Client: My target is the exported alanine and valine rich protein from Mycobacterium, or possibly one domain of it: MDNGTFIADVTVSSVAPCDPPPGFGYTREGTYKGFPGSTVDRADVTIRAIRVPNPYILATVFSFNGVTPNADAYKPRASDAPDALDNVLVNAPNGAIVRGGVYWDAYRDPVSNVVLLDKKTGYHLAQWNL

My starting minibinder is: ELRVVDDATVEDVRISPNSVEIVVRSTSDNAELHFSARLNADGSPDRFAVFARIPLRRGRTRIRIELIDAARGTLRIEIEN

How does it sit?

Consultant: Binder strand 4 pairs backbone to backbone with the target's His124, Leu125 and Gln127, and strand 6 with its Phe6, Ala8 and Val10. All structures and outcomes here are computed, without experimental confirmation. Swaps always name binder residues, and the template is the best design so far.

Client: Arg47 and Ala49 pair with target Asn129 and Gln127, and Arg57 bonds to target Asp2. Should R47T/A49M/R57Y enhance or reduce affinity?

Consultant: It is expected to reduce it. Met49 keeps its pairing, but Thr47 only grazes Asn129 and Tyr57 finds no lasting partner. The lost hydrogen bonds may be responsible.

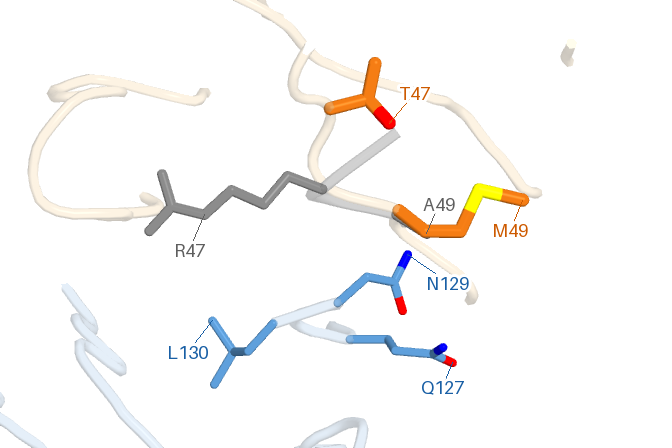
A49M and R47T near target Gln127 and Asn129, with old side chains gray, new ones orange and target residues blue. Here and below, any dashes link polar atoms that lie close in one sampled model; the text goes by what most predictions agree on, which may be fewer bonds.

Client: Asp46 brushes target Asn129, Ala49 pairs with Gln127, and Phe51 lies against His124 and pairs with Leu125. Does D46N/A49D/F51N bind less or more avidly?

Consultant: About equally, by prediction. Asn46 is disengaged, Asn51 only skims His124, and Asp49 trades its pairing for a hydrogen bond to Asn129, perhaps offsetting the losses.

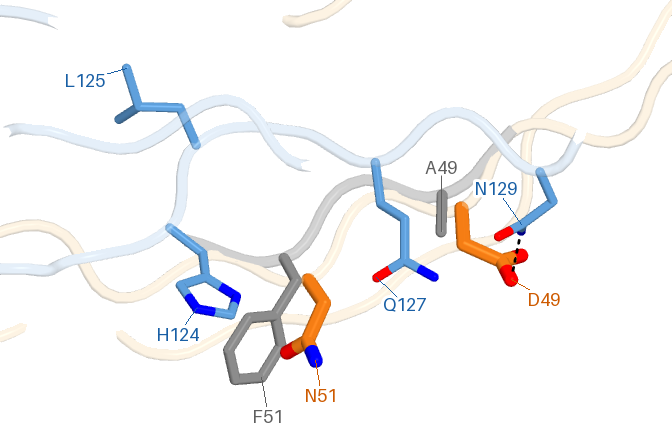
F51N and A49D near target His124, Leu125, Gln127 and Asn129.

Client: Ala49 pairs with target Gln127, Arg53 meets Tyr123 and His124, and Glu78 touches Ile7. How does A49S/R53E/E78S rank against the template?

Consultant: They look equivalent in the predictions. Those contacts persist, and Ser49 adds a bond to Asn129. The charge reversal at 53 is probably tolerated because that residue's hydrogen bond uses its backbone.

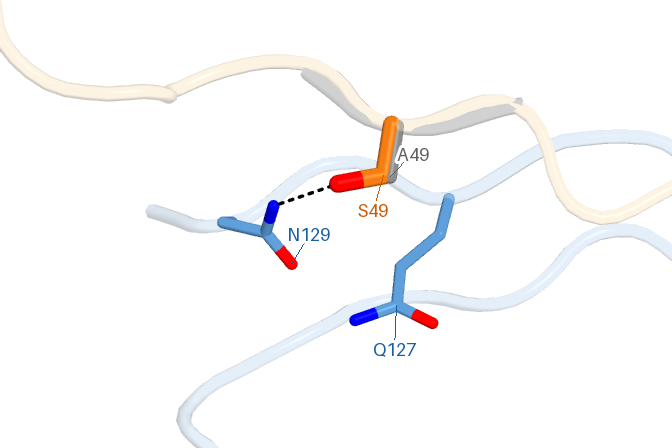
A49S near target Gln127 and Asn129.

Client: Val50 grazes target Leu125, Arg53 meets Tyr123 and His124, and Ile77 touches Phe6 and pairs with Ala8. Does V50I/R53F/I77M make a better binder?

Consultant: No, it's predicted to be no different. Ile50 reaches Ala126 and Met77 exchanges Phe6 for Leu116, while Phe53 loses the His124 pairing. Gains and losses may cancel.

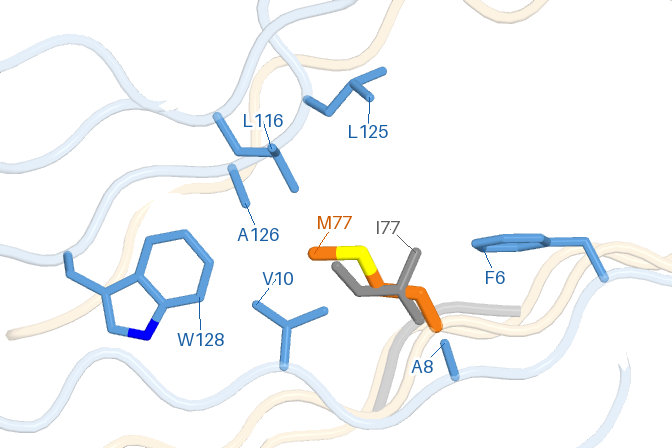
I77M near target Phe6, Ala8, Leu116 and Ala126.

Client: Val50 and Ile77 sit as before, and Glu80 skims target Gly4, Thr5 and Ile7. What's the outcome of V50H/I77V/E80F?

Consultant: A predicted reduction. His50 bonds to Leu125's backbone and touches Ala126, Val77 keeps its contacts, and Phe80 rests on Thr5 and Ile7. These contacts don't explain the drop.

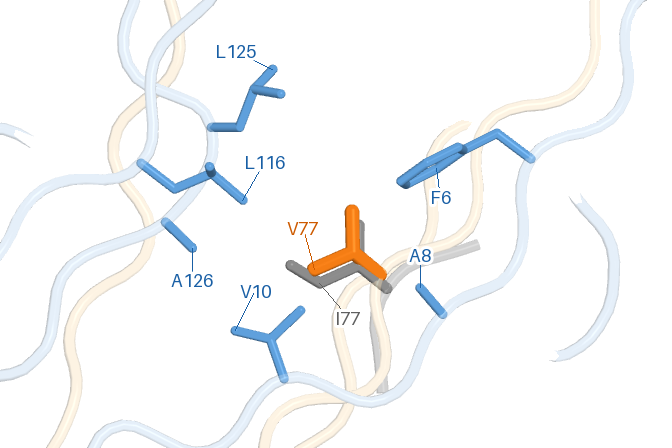
I77V near target Phe6, Ala8 and Val10.

Client: Arg57 bonds to target Asp2, Thr74 meets Asp9 and Thr11, and Glu78 touches Ile7. Is R57Q/T74S/E78P an improvement?

Consultant: No, a large predicted regression, with no reliable placement on the target. Proline lacks a backbone NH and tends to disrupt strands, so I suspect Pro78, especially as serine is tolerated there.

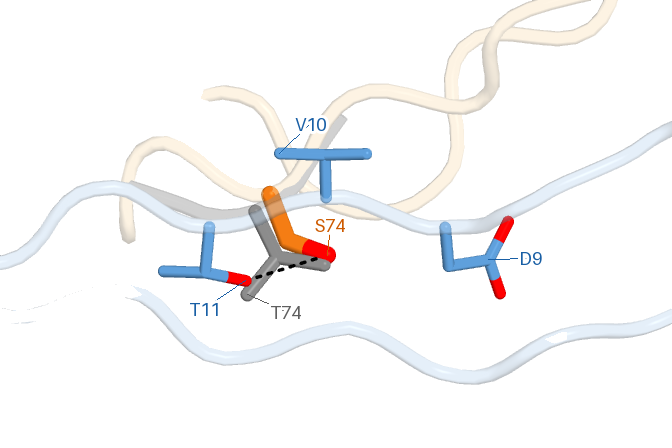
T74S near target Asp9, Val10 and Thr11.

Client: Phe51 meets target His124 and Leu125, and Ile68 touches Asp9. Should F51N/I68P enhance or reduce affinity?

Consultant: It is expected to reduce it. Asn51 hardly reaches His124, and Pro68 leaves Asp9. Since F51N also appears in a neutral variant, proline in strand 5 seems the likelier problem.

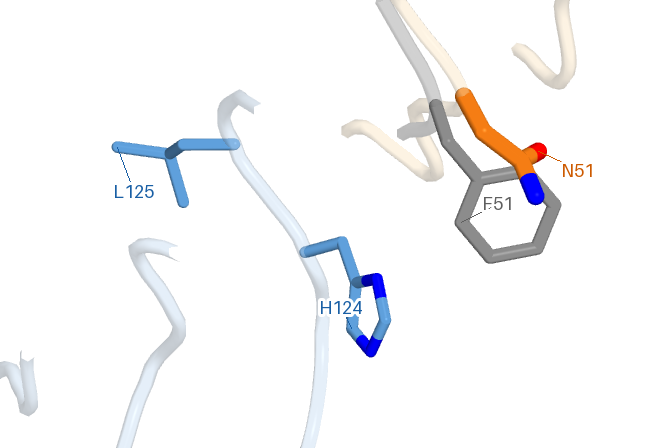
F51N near target His124 and Leu125.

Client: Leu67 has no regular partner, Gly73's backbone bonds to target Trp128, and Asn81 pairs with Gly4. Does L67Q/G73N/N81Q bind less or more avidly?

Consultant: Equally avidly, as modelled. Gln67 stays unengaged. Asn73 adds bonds to target Val12 and Ser13, while Gln81 loses its pairing, so one end of the strand may gain what the other loses.

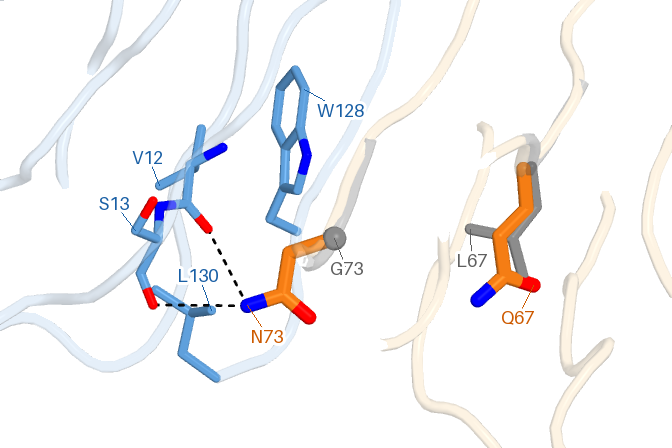
G73N and L67Q near target Val12, Ser13 and Trp128.

Client: Asp46 and Val50 graze target Asn129 and Leu125, and Phe51 meets His124 and Leu125. How does D46N/V50I/F51N rank?

Consultant: The variant is predicted to be stronger and becomes the template. Asn46's backbone bonds to Asn129, the longer Ile50 reaches Ala126, and Asn51 only skims His124. Binder Ala52 also settles against Leu125. Closer nonpolar packing may help, but each swap also occurs in a neutral variant, so none earns the credit alone.

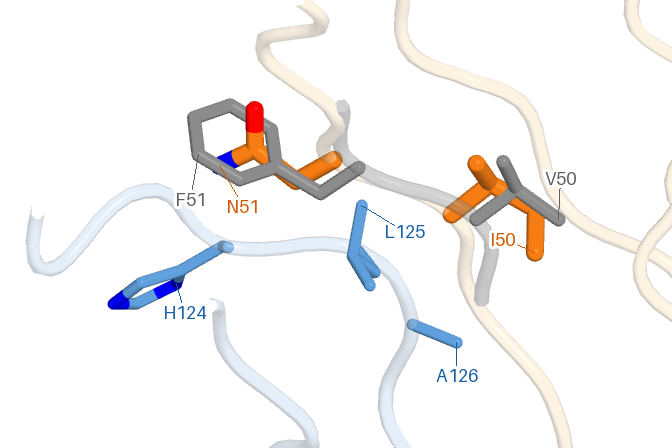
F51N and V50I near target His124, Leu125 and Ala126.

Client: Phe48 leans on target Trp128, and Glu78 on Ile7. Does F48I/E78R make a better binder?

Consultant: No, a worse one, by prediction. Both contacts survive, but binder Asn46 loses its bond to Asn129. Isoleucine may also cover the tryptophan less well than an aromatic ring does.

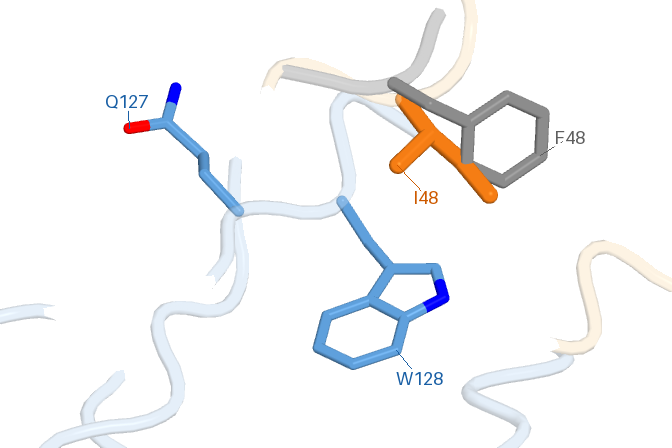
F48I near target Gln127 and Trp128.

Client: Ile54 brushes target Leu125, and Ile77 pairs with Ala8. What's the outcome of I54Q/I77F?

Consultant: A large predicted improvement, making this the template. Gln54 has no stable contact, while Phe77 keeps the pairing and nestles among target Val10, Phe62, Leu116, Leu125 and Ala126. The binder shifts: its residues 46 to 48 lose their hold, and strand 1 engages, with Asp12 bonding to target His124 and Val13 pairing with Leu125. The ring plausibly fills a hydrophobic pocket, though Gln54 may contribute to the shift.

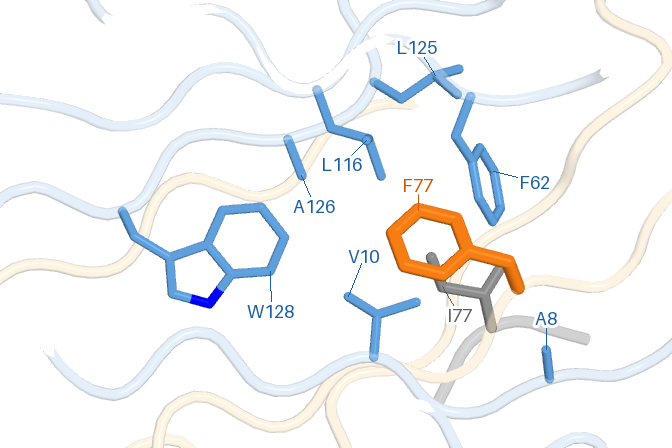
I77F among target Val10, Phe62, Leu116, Leu125 and Ala126.

Client: Leu75 pairs with target Val10 and touches Trp128, and Phe77 occupies that pocket. Is L75H/F77L an improvement?

Consultant: No, a severe predicted regression, with no dependable bound arrangement. A more polar residue beside Trp128 and a smaller one in the pocket could both undermine the hydrophobic packing.

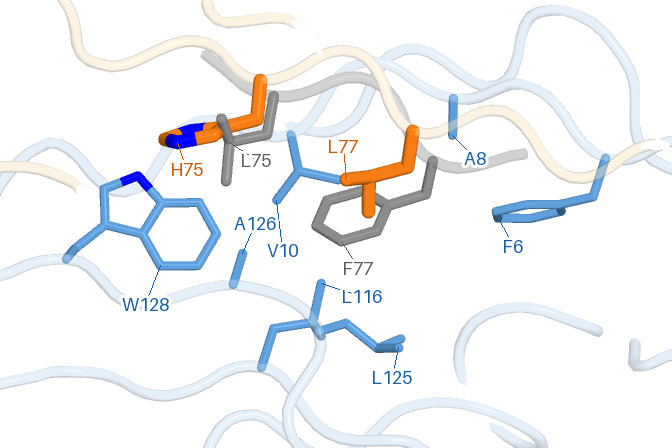
F77L and L75H near target Val10, Leu116, Leu125 and Trp128.

Client: Glu11 skims target His124 and Leu125, and Arg14 lies along His124 and Gln127. Should E11W/R14I enhance or reduce affinity?

Consultant: It is expected to reduce it sharply. Neither new residue holds the target, and the binder moves, losing its Asp12 and Val13 contacts and regaining those of Asn46 and Arg47. Arginine's long side chain may help seat strand 1.

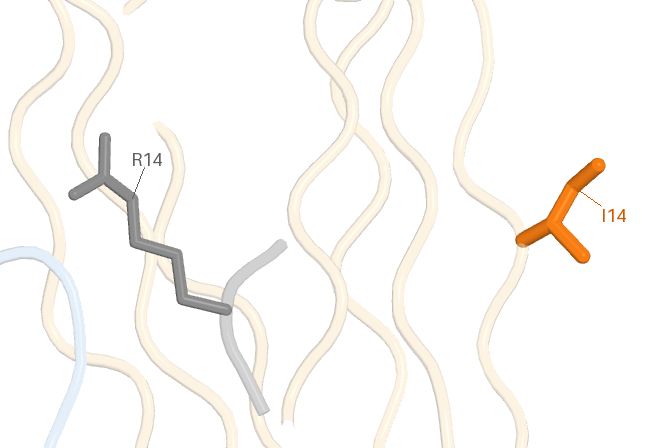
R14I with the old binder overlaid on the new pose, and no target residue near enough to draw.

Client: With Glu11 near target His124 and Leu125, and Phe77 in the pocket, does E11R/F77I bind less or more avidly?

Consultant: Far less avidly, as modelled. Arg11 remains peripheral. Ile77 touches Val10 and Phe62 but misses Leu116, Leu125 and Ala126, and the binder shifts, breaking its Val13 pairing. This supports a need for the ring, though Arg11 could share the blame.

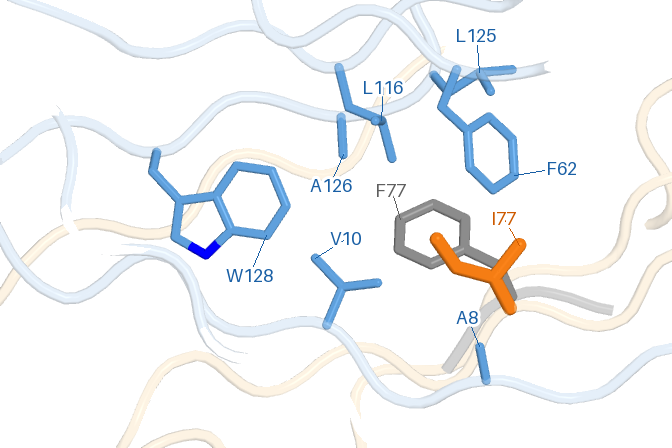
F77I near target Val10, Phe62, Leu116, Leu125 and Ala126.

Client: Pro17 grazes target Asn129, while Arg62 forms a salt bridge with Asp118 and touches Lys120. How does P17I/R62Y rank?

Consultant: The template is predicted to bind much more strongly. Neither replacement engages, and binder Asp12 and Val13 let go as the pose changes. Uncharged tyrosine cannot keep the salt bridge, which may help hold the binder in position.

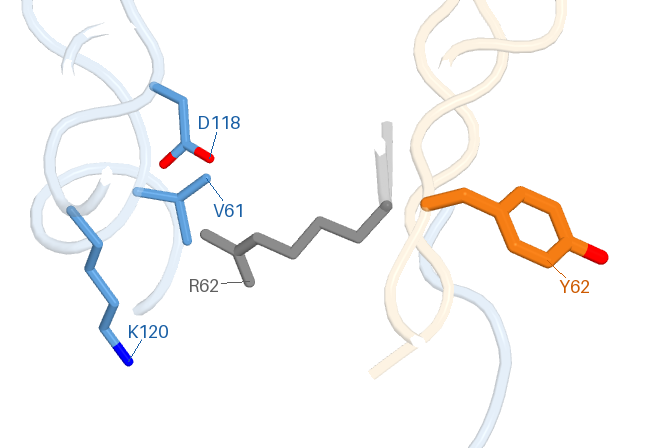
R62Y near target Val61, Asp118 and Lys120.

Client: Ser16 bonds to target Asn129, Thr61 brushes Tyr123 and Leu125, and Asn81 touches Phe6. Does S16D/T61I/N81G make a better binder?

Consultant: No, a far worse one, by prediction. Gly81 pairs with target Gly4, but Asp16 and Ile61 find no partners, and binder Asp12 and Val13 again disengage. Losing serine's hydrogen bond may loosen strand 1.

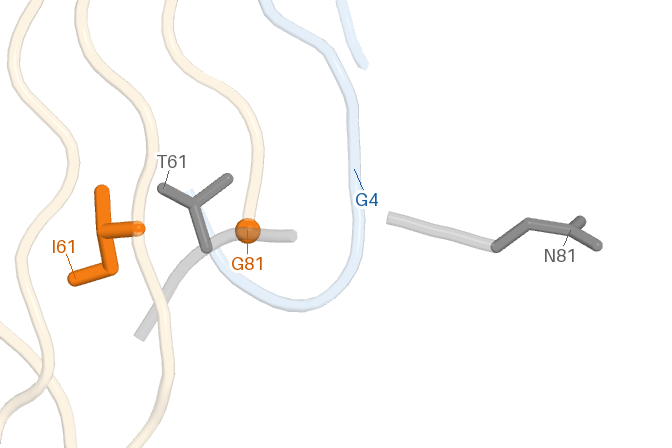
N81G and T61I with the old binder overlaid on the new pose, and target Gly4 drawn.

Client: Which design is best overall?

Consultant: The one carrying D46N/V50I/F51N/I54Q/I77F, with a confidently modelled interface and far better predicted binding than the start: ELRVVDDATVEDVRISPNSVEIVVRSTSDNAELHFSARLNADGSPNRFAINARQPLRRGRTRIRIELIDAARGTLRFEIEN

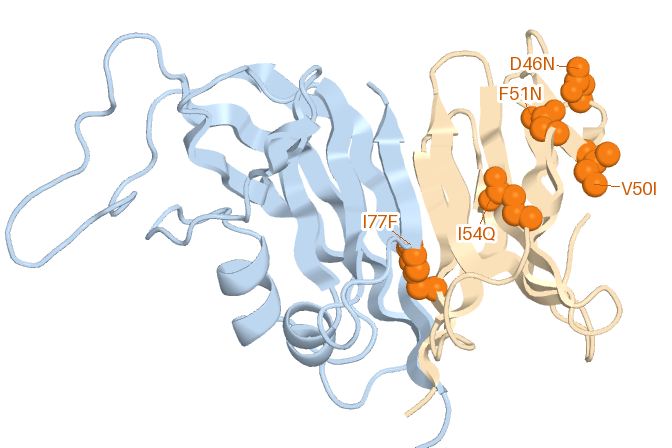
The final complex, with the target pale blue, the binder pale orange and side chains that differ from the start as orange spheres.

Client: What does this target want from a binder?

Consultant: The predictions favor backbone pairing along two target strands: binder Val13 and Ile15 with target Leu125, Gln127 and Asn129, and binder Leu75, Phe77 and Ile79 with target Val10, Ala8 and Phe6. Between them, they favor an aromatic ring at 77, flanked by nonpolar side chains at 15 and 75 against Trp128 and at 79 against Phe6, Val61 and Phe62.

Around that core, the favored design has binder Asp12 and Arg14 at target His124, Ser16 bonding to Asn129, and Arg62 and Arg76 forming salt bridges with Asp118 and Asp9. Swaps always come in groups here, so single preferences are inferences, but the predictions argue against prolines in strands 5 and 6, a smaller side chain at 77, a polar one at 75, and swaps that unseat strand 1.